Side-chain substitutions in a nanobody against an ATP-cone domain-containing protein

A lone tryptophan sits on a helix of the target, an ATP-cone domain-containing protein from Chloroflexota. It belongs to a largely helical site where aromatic and aliphatic side chains lie beside a polar, acidic stretch.

Target sequence: MEKTILALHPDPTKQGVQIEKSKYDVVRSAIIAMLKSNGSMSFTDLGNAVEDRLRKSFDGSILWYYTTVKLDLEARKEIRRVPKTSPQMIELAG

Starting nanobody sequence: QVQLQESGGGLVQAGGSLRLSCTTSGFTGDLYLLSWFRQAPGEEREFVGRIGDKGGFTRYADSVKGRFTISRDNAKNTFYLQMNSLKTEDTAVYYCAALVFMENRWYWGQGTQVTVSS

Backbone model:
């Protein structure tokens, strides 16, 4: 049985979702690497970059896991939405 | 409710160009992704491209990279697939699609036929 992690949601009224720890770690690493390399990125551009990085090696829906892990990282305050941006811009919190 | 409608398909000679349009409506919020897919007879549906906010981040399938360009006109709620240097293997039904993340759901257009003759 593969180890799982509870991916959190930034809205405390919403349930988290259990996902495979191996997939969480791969997607988290991709998100963090892209933001380190590019600075702030839109939700769409970050998703496209993560998908392009992982497309040949990832088992499953990259975009679903991207969105799930992105929300978790916001909830854990590792990344944040840049205030008053359209489209939604994301940056490292630290 | 979310709706997508393709237009602009048709018959074109190899080496030619064609522009497809996708008119969108019914989105709530800003967490969705807009994509083009295609399906040739007897084949599985194939990813063509997904629009980014900056041009360098628009994603294309390897088979169309350098020949196809995706763009949008937000004032018209329309995004486009510009297809240049068309090949007979580009013959397919082309679909626009949206992934709406709050719903964890794909929405699909009805498709538009593109036929590339030699």
């Amino acid at each position: 049985m593969e180890k799982t992690i509870l991916a959190l949601h930034p809205d405390p009224t919403k349930q988290g979702v259990q996902i495979e720890k191996s997939k969480y770690d791969v997607v988290r690493s991709a998100i963090i690497a892209m933001l380190k390399s590019n600075g702030s990125m839109s939700f769409t551009d970050l998703g496209n970059a993560v998908e392009d990085r992982l497309r040949k090696s990832f088992d499953g829906s990259i975009l679903w896991y991207y969105t799930t892990v992105k929300l978790d990282l916001e909830a854990r305050k590792e990344i944040r939405r840049v205030p008053k941006t359209s489209p939604q811009m994301i940056e490292l919190a630290g | 409710q979310v709706q997508l409608q393709e237009s602009g398909g048709g018959l074109v000679q190899a080496g030619g160009s064609l522009r497809l349009s996708c008119t969108t409506s019914g989105f709530t919020g800003d967490l969705y992704l807009l994509s083009w897919f295609r399906q040739a007879p007897g084949e599985e549906r194939e990813f063509v491209g997904r629009i980014g906010d900056k041009g360098g981040f628009t994603r294309y399938a390897d088979s169309v990279k350098g020949r196809f360009t995706i763009s949008r006109d937000n004032a018209k709620n329309t995004f486009y697939l510009q297809m240049n240097s068309l090949k007979t293997e580009d013959t397919a039904v082309y679909y626009c699609a949206a992934l709406v993340f709050m719903e964890n759901r794909w929405y699909w257009g009805q498709g538009t036929q593109v036929t590339v003759s030699s």

Every structure and outcome here was computed, and none was measured at the bench. Numbering is sequential along each chain, with no antibody scheme. Each step made one or more substitutions in the binding loops (CDRs) of the parent, meaning the best nanobody so far.

The first step made R50K in CDR2, where the arginine formed a salt bridge with target E51 and lay against N48 and L63. With this substitution, the nanobody was predicted to bind far worse. The variant could not be placed reliably on the target. Lysine kept the charge, so arginine's reach and flat guanidinium group probably mattered.

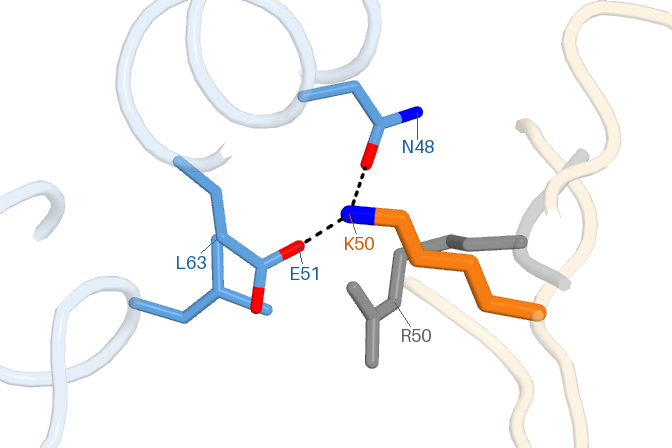
R50K near target N48, E51 and L63, with the old side chain gray, the new one orange and target residues blue. Here and below, any dashes link polar atoms that lie close in one sampled model; the text counts only contacts that most of the models share.

Next came K54A, T58N and M102L together. The backbone of K54 hydrogen-bonded to target D45, while T58 and M102 only grazed target N48 and K14, respectively. When binding was modelled, the combination hurt it. No dependable complex emerged, and the loss could not be assigned to any one substitution.

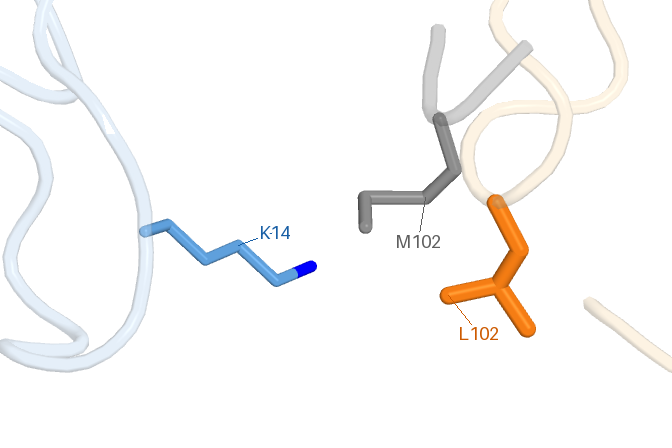
M102L near target K14, with the variant laid onto the parent's pose.

D53N altered a CDR2 aspartate that hydrogen-bonded to target S42, touched P87 and made a backbone hydrogen bond to D45, despite their like charges. In short, much worse binding was expected. The binding geometry became uncertain. Removing a repulsion can look attractive, but the carboxylate apparently contributed more than it cost.

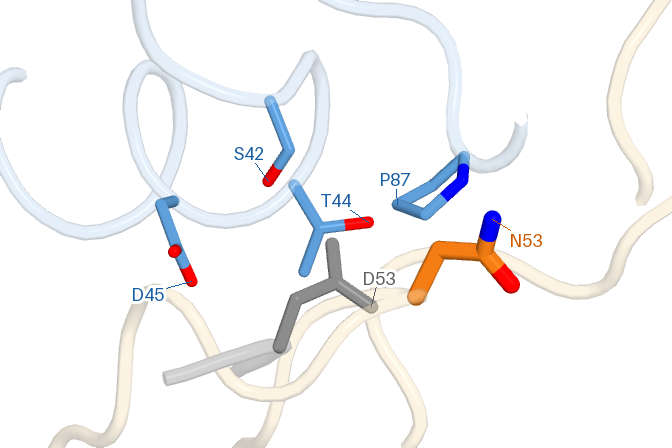
D53N overlaid on the parent's pose, beside target S42, T44, D45 and P87.

L99K replaced a CDR3 leucine that just brushed target L63. Once the binder acquired it, the complex was predicted to be far less stable, and no clear arrangement was found. A charge may have been costly beside a hydrophobic surface, or the leucine may have supported its own loop.

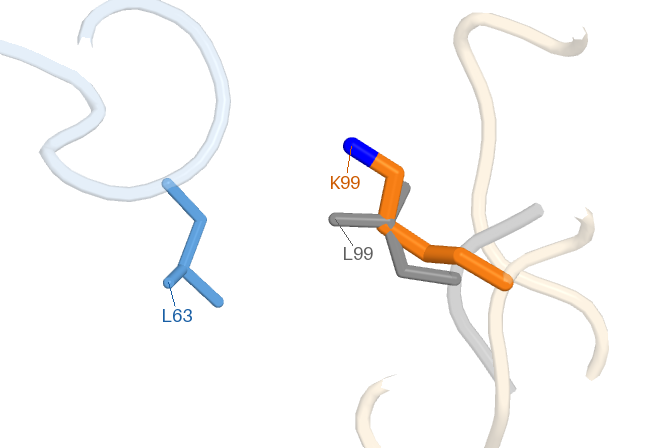
L99K overlaid on the parent's pose, beside target L63.

In CDR1, L33F changed a leucine resting on target F43 and T44. The variant gained a great deal of predicted affinity and became the parent. The ring kept both contacts and also reached target G47, L63 and Y66, while binder F101 shifted from target F43 to W64 and T68. Phenylalanine probably filled a space between two helices that leucine had left partly empty.

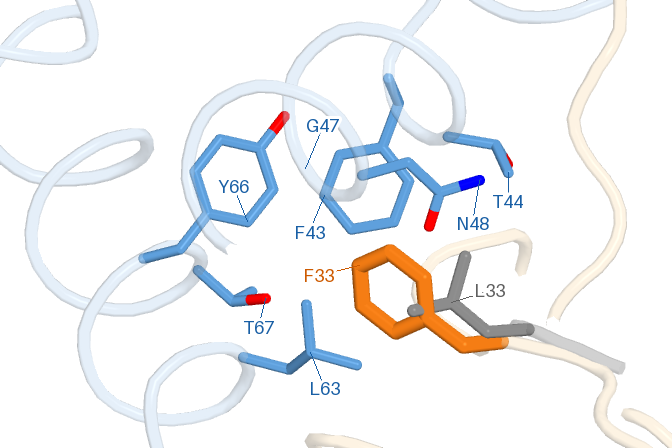
L33F among target F43, T44, G47, L63 and Y66.

R50K was then tried on this parent, whose arginine still met target N48, E51 and L63. With lysine there, the binder was expected to bind far worse. The lysine formed salt bridges with target E51 and D52 and hydrogen bonds with N48, but binder D30 lost target R81 and Q88, and binder I51 lost its backbone bond to N48. Attractive local contacts seemingly came at the expense of the wider fit.

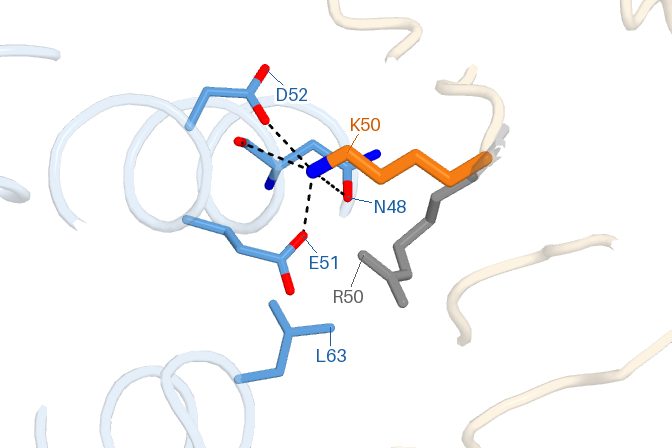
R50K beside target N48, E51, D52 and L63.

Another step combined D30Q, F33T and I51N. D30 had a salt bridge to target R81 and a hydrogen bond to Q88, F33 lay between the helices, and the I51 backbone bonded to target N48. Evaluated together, they hurt predicted binding. N51 preserved the backbone bond, but Q30 made no lasting contact and T33 only skimmed target T44, suggesting that the damage lay in CDR1.

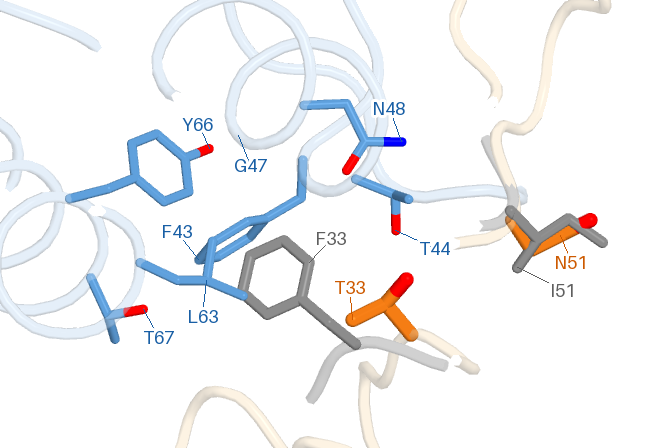
F33T and I51N near target F43, T44, N48, L63 and Y66.

G29S, L31M and F101L followed. G29 had no regular partner, L31 touched target F43, T67 and L71, and F101 lay against target W64, T67, T68 and L71. The prediction, in brief, was better binding, and all three were carried forward. S29 stayed free, M31 met target F43 and L71, and L101 met W64 and T67. Binder R50 also gained a hydrogen bond to target N48. Flexible methionine and smaller leucine may have settled more comfortably, though no substitution was isolated.

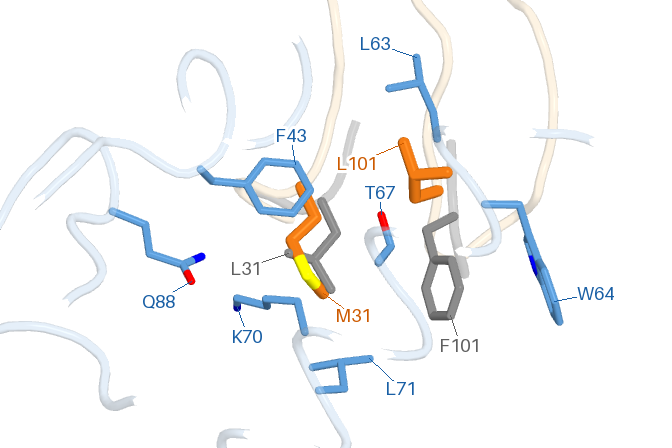
L31M and F101L near target F43, W64, T67 and L71.

R50Y, I51S and K54Y all fell in CDR2. R50 engaged target N48, E51 and L63, while the backbones of I51 and K54 bonded to target N48 and D45. With these substitutions, the modelled complex was far less stable. Both backbone bonds survived, and Y54 added contact with target S42 and P87. Y50 touched target E51 and L63 without arginine's salt bridge or hydrogen bond, a plausible source of the loss.

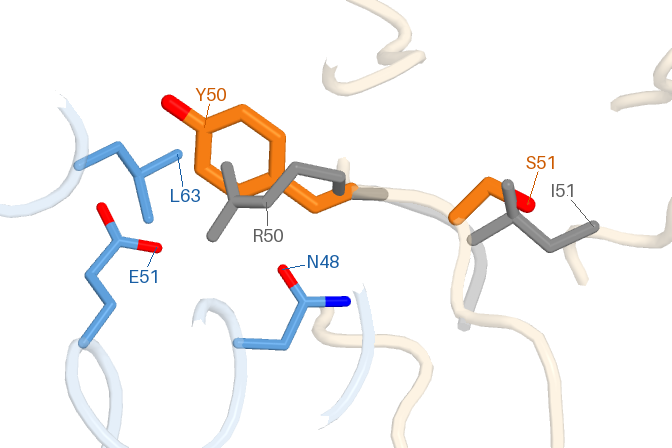
R50Y and I51S beside target N48, E51 and L63.

D30S, G52H and L99V spanned all three loops. D30 held target R81 and Q88, G52 lightly met T44, D45 and N48 on the target, and L99 leaned on its L63. This variant was expected to lose much affinity and had no trustworthy placement. Histidine might have crowded the space at the glycine, although the lost charge or shorter side chain could also have contributed.

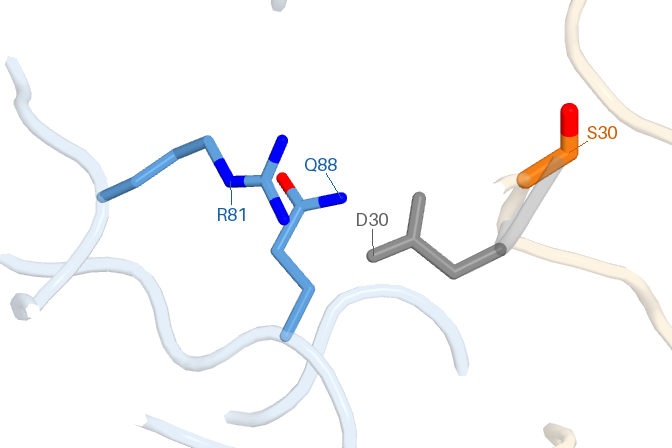
D30S overlaid on the parent's pose, beside target R81 and Q88.

F57L exchanged a CDR2 ring that covered target M41, D45 and A49, at a position whose backbone bonded to target N48. With leucine in place, the nanobody was predicted to bind far worse. The backbone bond and D45 contact remained, but M41 and A49 were lost. Leucine was presumably too small to span this patch.

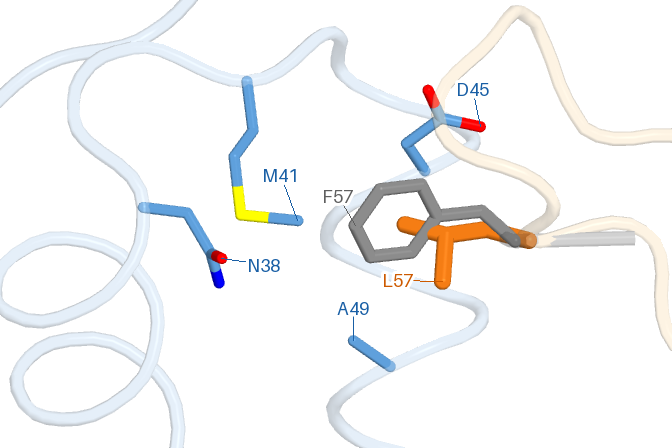
F57L near target N38, M41, D45 and A49.

M31F replaced the methionine lying against target F43 and L71. In the computed comparison, it hurt binding. The ring kept both partners, yet hydrogen bonds from binder D30 to target Q88 and from binder R50 to target N48 disappeared. A rigid, bulkier group may have nudged the nanobody out of alignment.

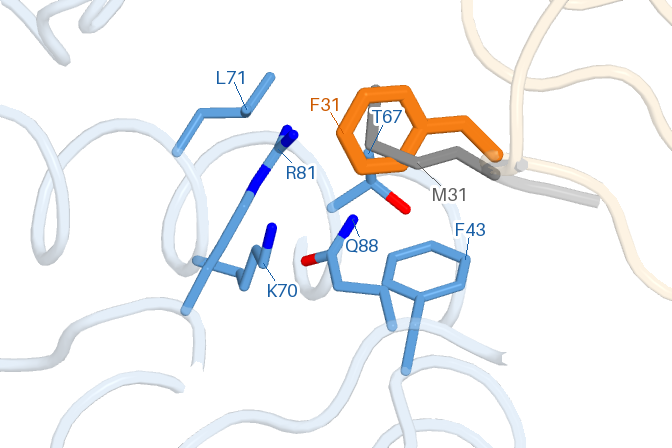
M31F among target F43, L71, R81 and Q88.

R50N, F57L and L101V changed the arginine paired with target E51, the ring over target M41 and A49, and the leucine on target W64 and T67. The short version was much worse predicted binding. V101 retained its partners and N50 bonded to target N48, but the salt bridge was gone and L57 made only glancing contact. F57L had already been costly alone, so the share of the others was unclear.

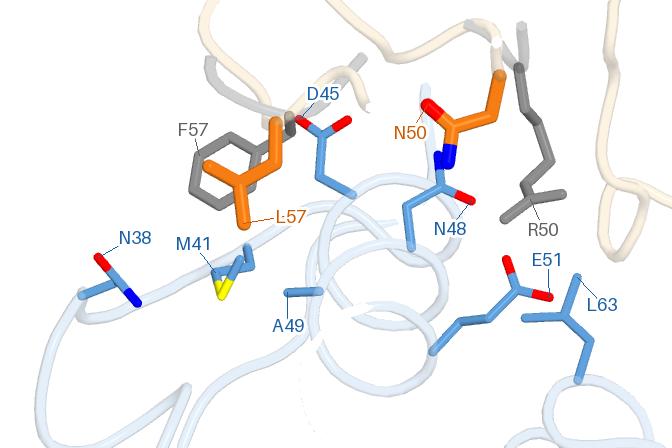
F57L and R50N near target M41, D45, N48, A49 and E51.

The next step joined M31I, F33L and M102L. M31 touched target F43 and L71, F33 bridged the helices, and M102 skirted target H9 and K14. Given these substitutions, the complex was expected to be far less stable. Its geometry was too uncertain to explain why, although leucine at 33 had been the weaker choice before.

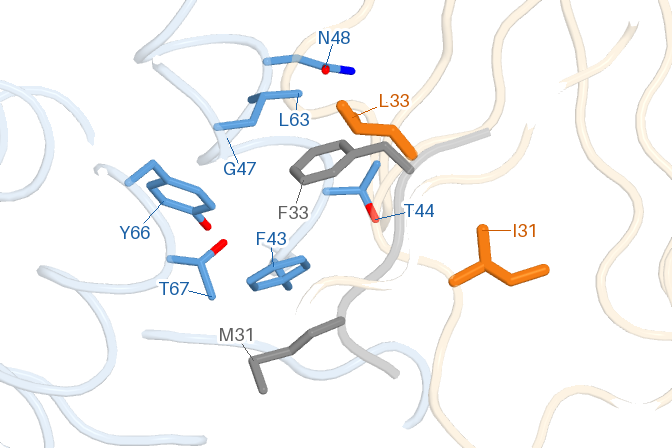
F33L and M31I overlaid on the parent's pose, near target F43, T44, L63 and Y66.

K54R swapped a lysine that reached target D45 through its backbone. The variant was predicted to keep about the same affinity, and the parent was retained. Arginine made the same bond, probably because a main-chain contact depends little on the side chain.

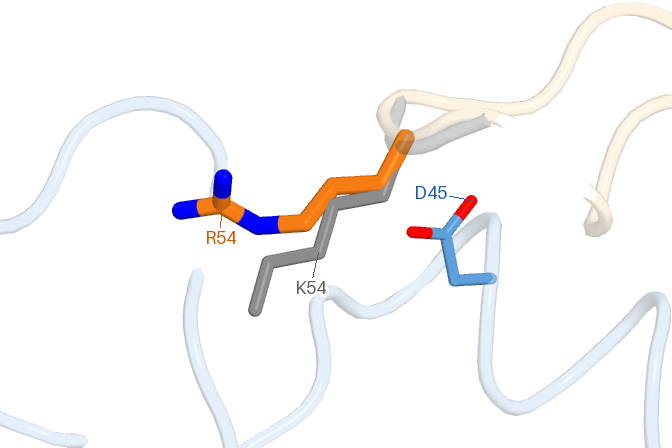
K54R beside target D45.

M31V returned to the methionine on target F43 and L71. With valine there, computed binding was far worse. V31 touched target F43 and Q88 but no longer L71, and neighboring binder D30 lost its bonds to target R81 and Q88. The short, branched side chain likely lacked the reach and repositioned CDR1.

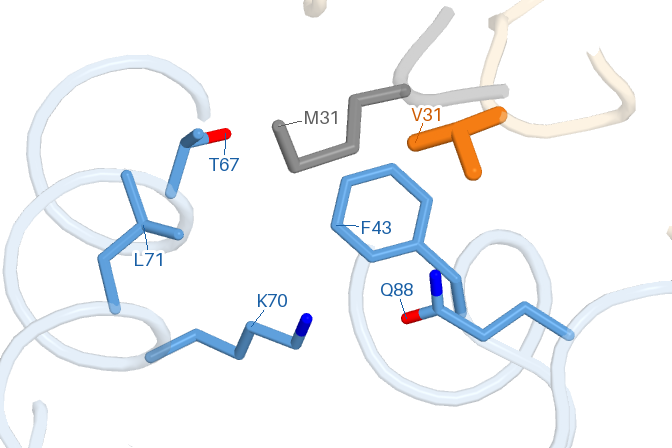
M31V among target F43, T67, K70, L71 and Q88.

F33L was then made alone, at the ring contacting target F43, T44, G47, L63 and Y66. Binding was modelled, and the substitution hurt it greatly. Leucine missed target G47 and Y66, and binder M31 slipped off target L71. This supported the inference that the space needed phenylalanine's volume.

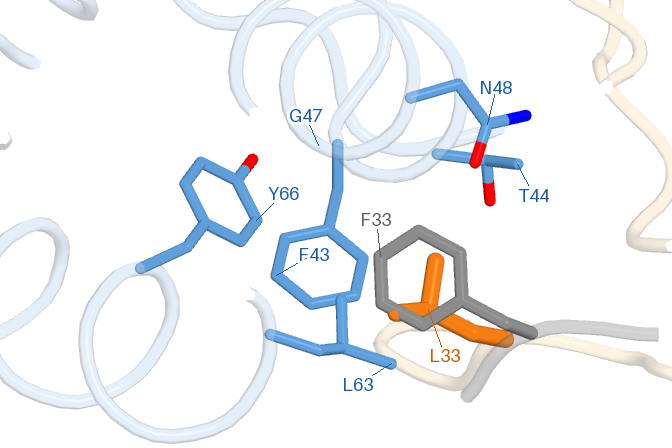
F33L among target F43, T44, G47, L63 and Y66.

F33W, R50V and D53T altered that same ring, the arginine paired with target E51, and the aspartate bonded to target S42. In a phrase, the prediction was far worse binding, with no credible bound arrangement. Tryptophan may have been too large, but the two accompanying changes at sensitive positions left that unsettled.

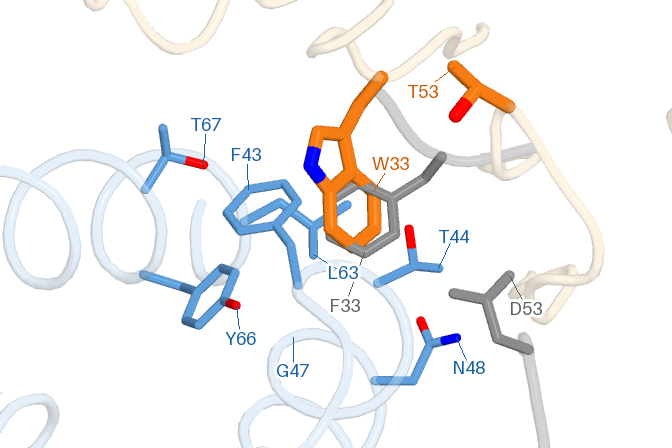
F33W and D53T overlaid on the parent's pose, near target F43, T44, L63 and Y66.

The best design overall carried G29S, L31M, L33F and F101L. It was predicted to bind far better than the starting nanobody, through a confidently modelled interface.

Final nanobody sequence: QVQLQESGGGLVQAGGSLRLSCTTSGFTSDMYFLSWFRQAPGEEREFVGRIGDKGGFTRYADSVKGRFTISRDNAKNTFYLQMNSLKTEDTAVYYCAALVLMENRWYWGQGTQVTVSS

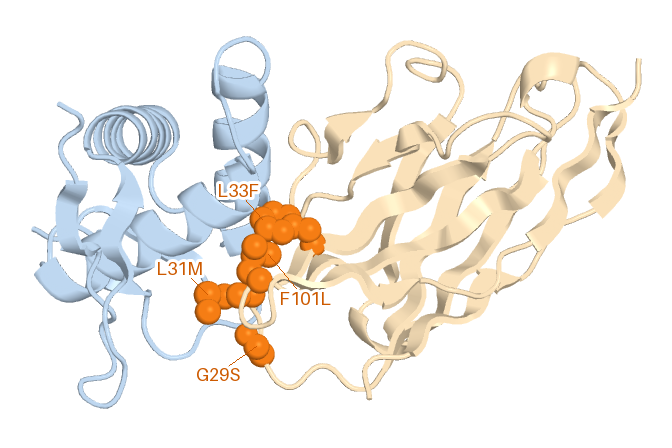
The final complex, with the target pale blue, the binder pale orange and the side chains that differ from the start as orange spheres.

For this target, the predictions favored two phenylalanines on the binder: F33 between target F43, L63 and Y66, and F57 over target M41 and A49. Leucine was a poor replacement for either. They also favored R50 facing target N48 and E51, and D53 beside target S42, where even the conservative choices of lysine and asparagine were very costly.

At binder position 31, the predictions preferred flexible methionine to phenylalanine or valine against target F43 and L71. Leucine suited position 99 beside target L63, where lysine was best avoided. L101 against target W64 and the D30 salt bridge to target R81 belonged to the favored interface, though neither position was varied alone, and position 54 accepted lysine or arginine. Across the site, the predictions argued against substitutions that kept or added local contacts while pulling binder D30 away from its partners.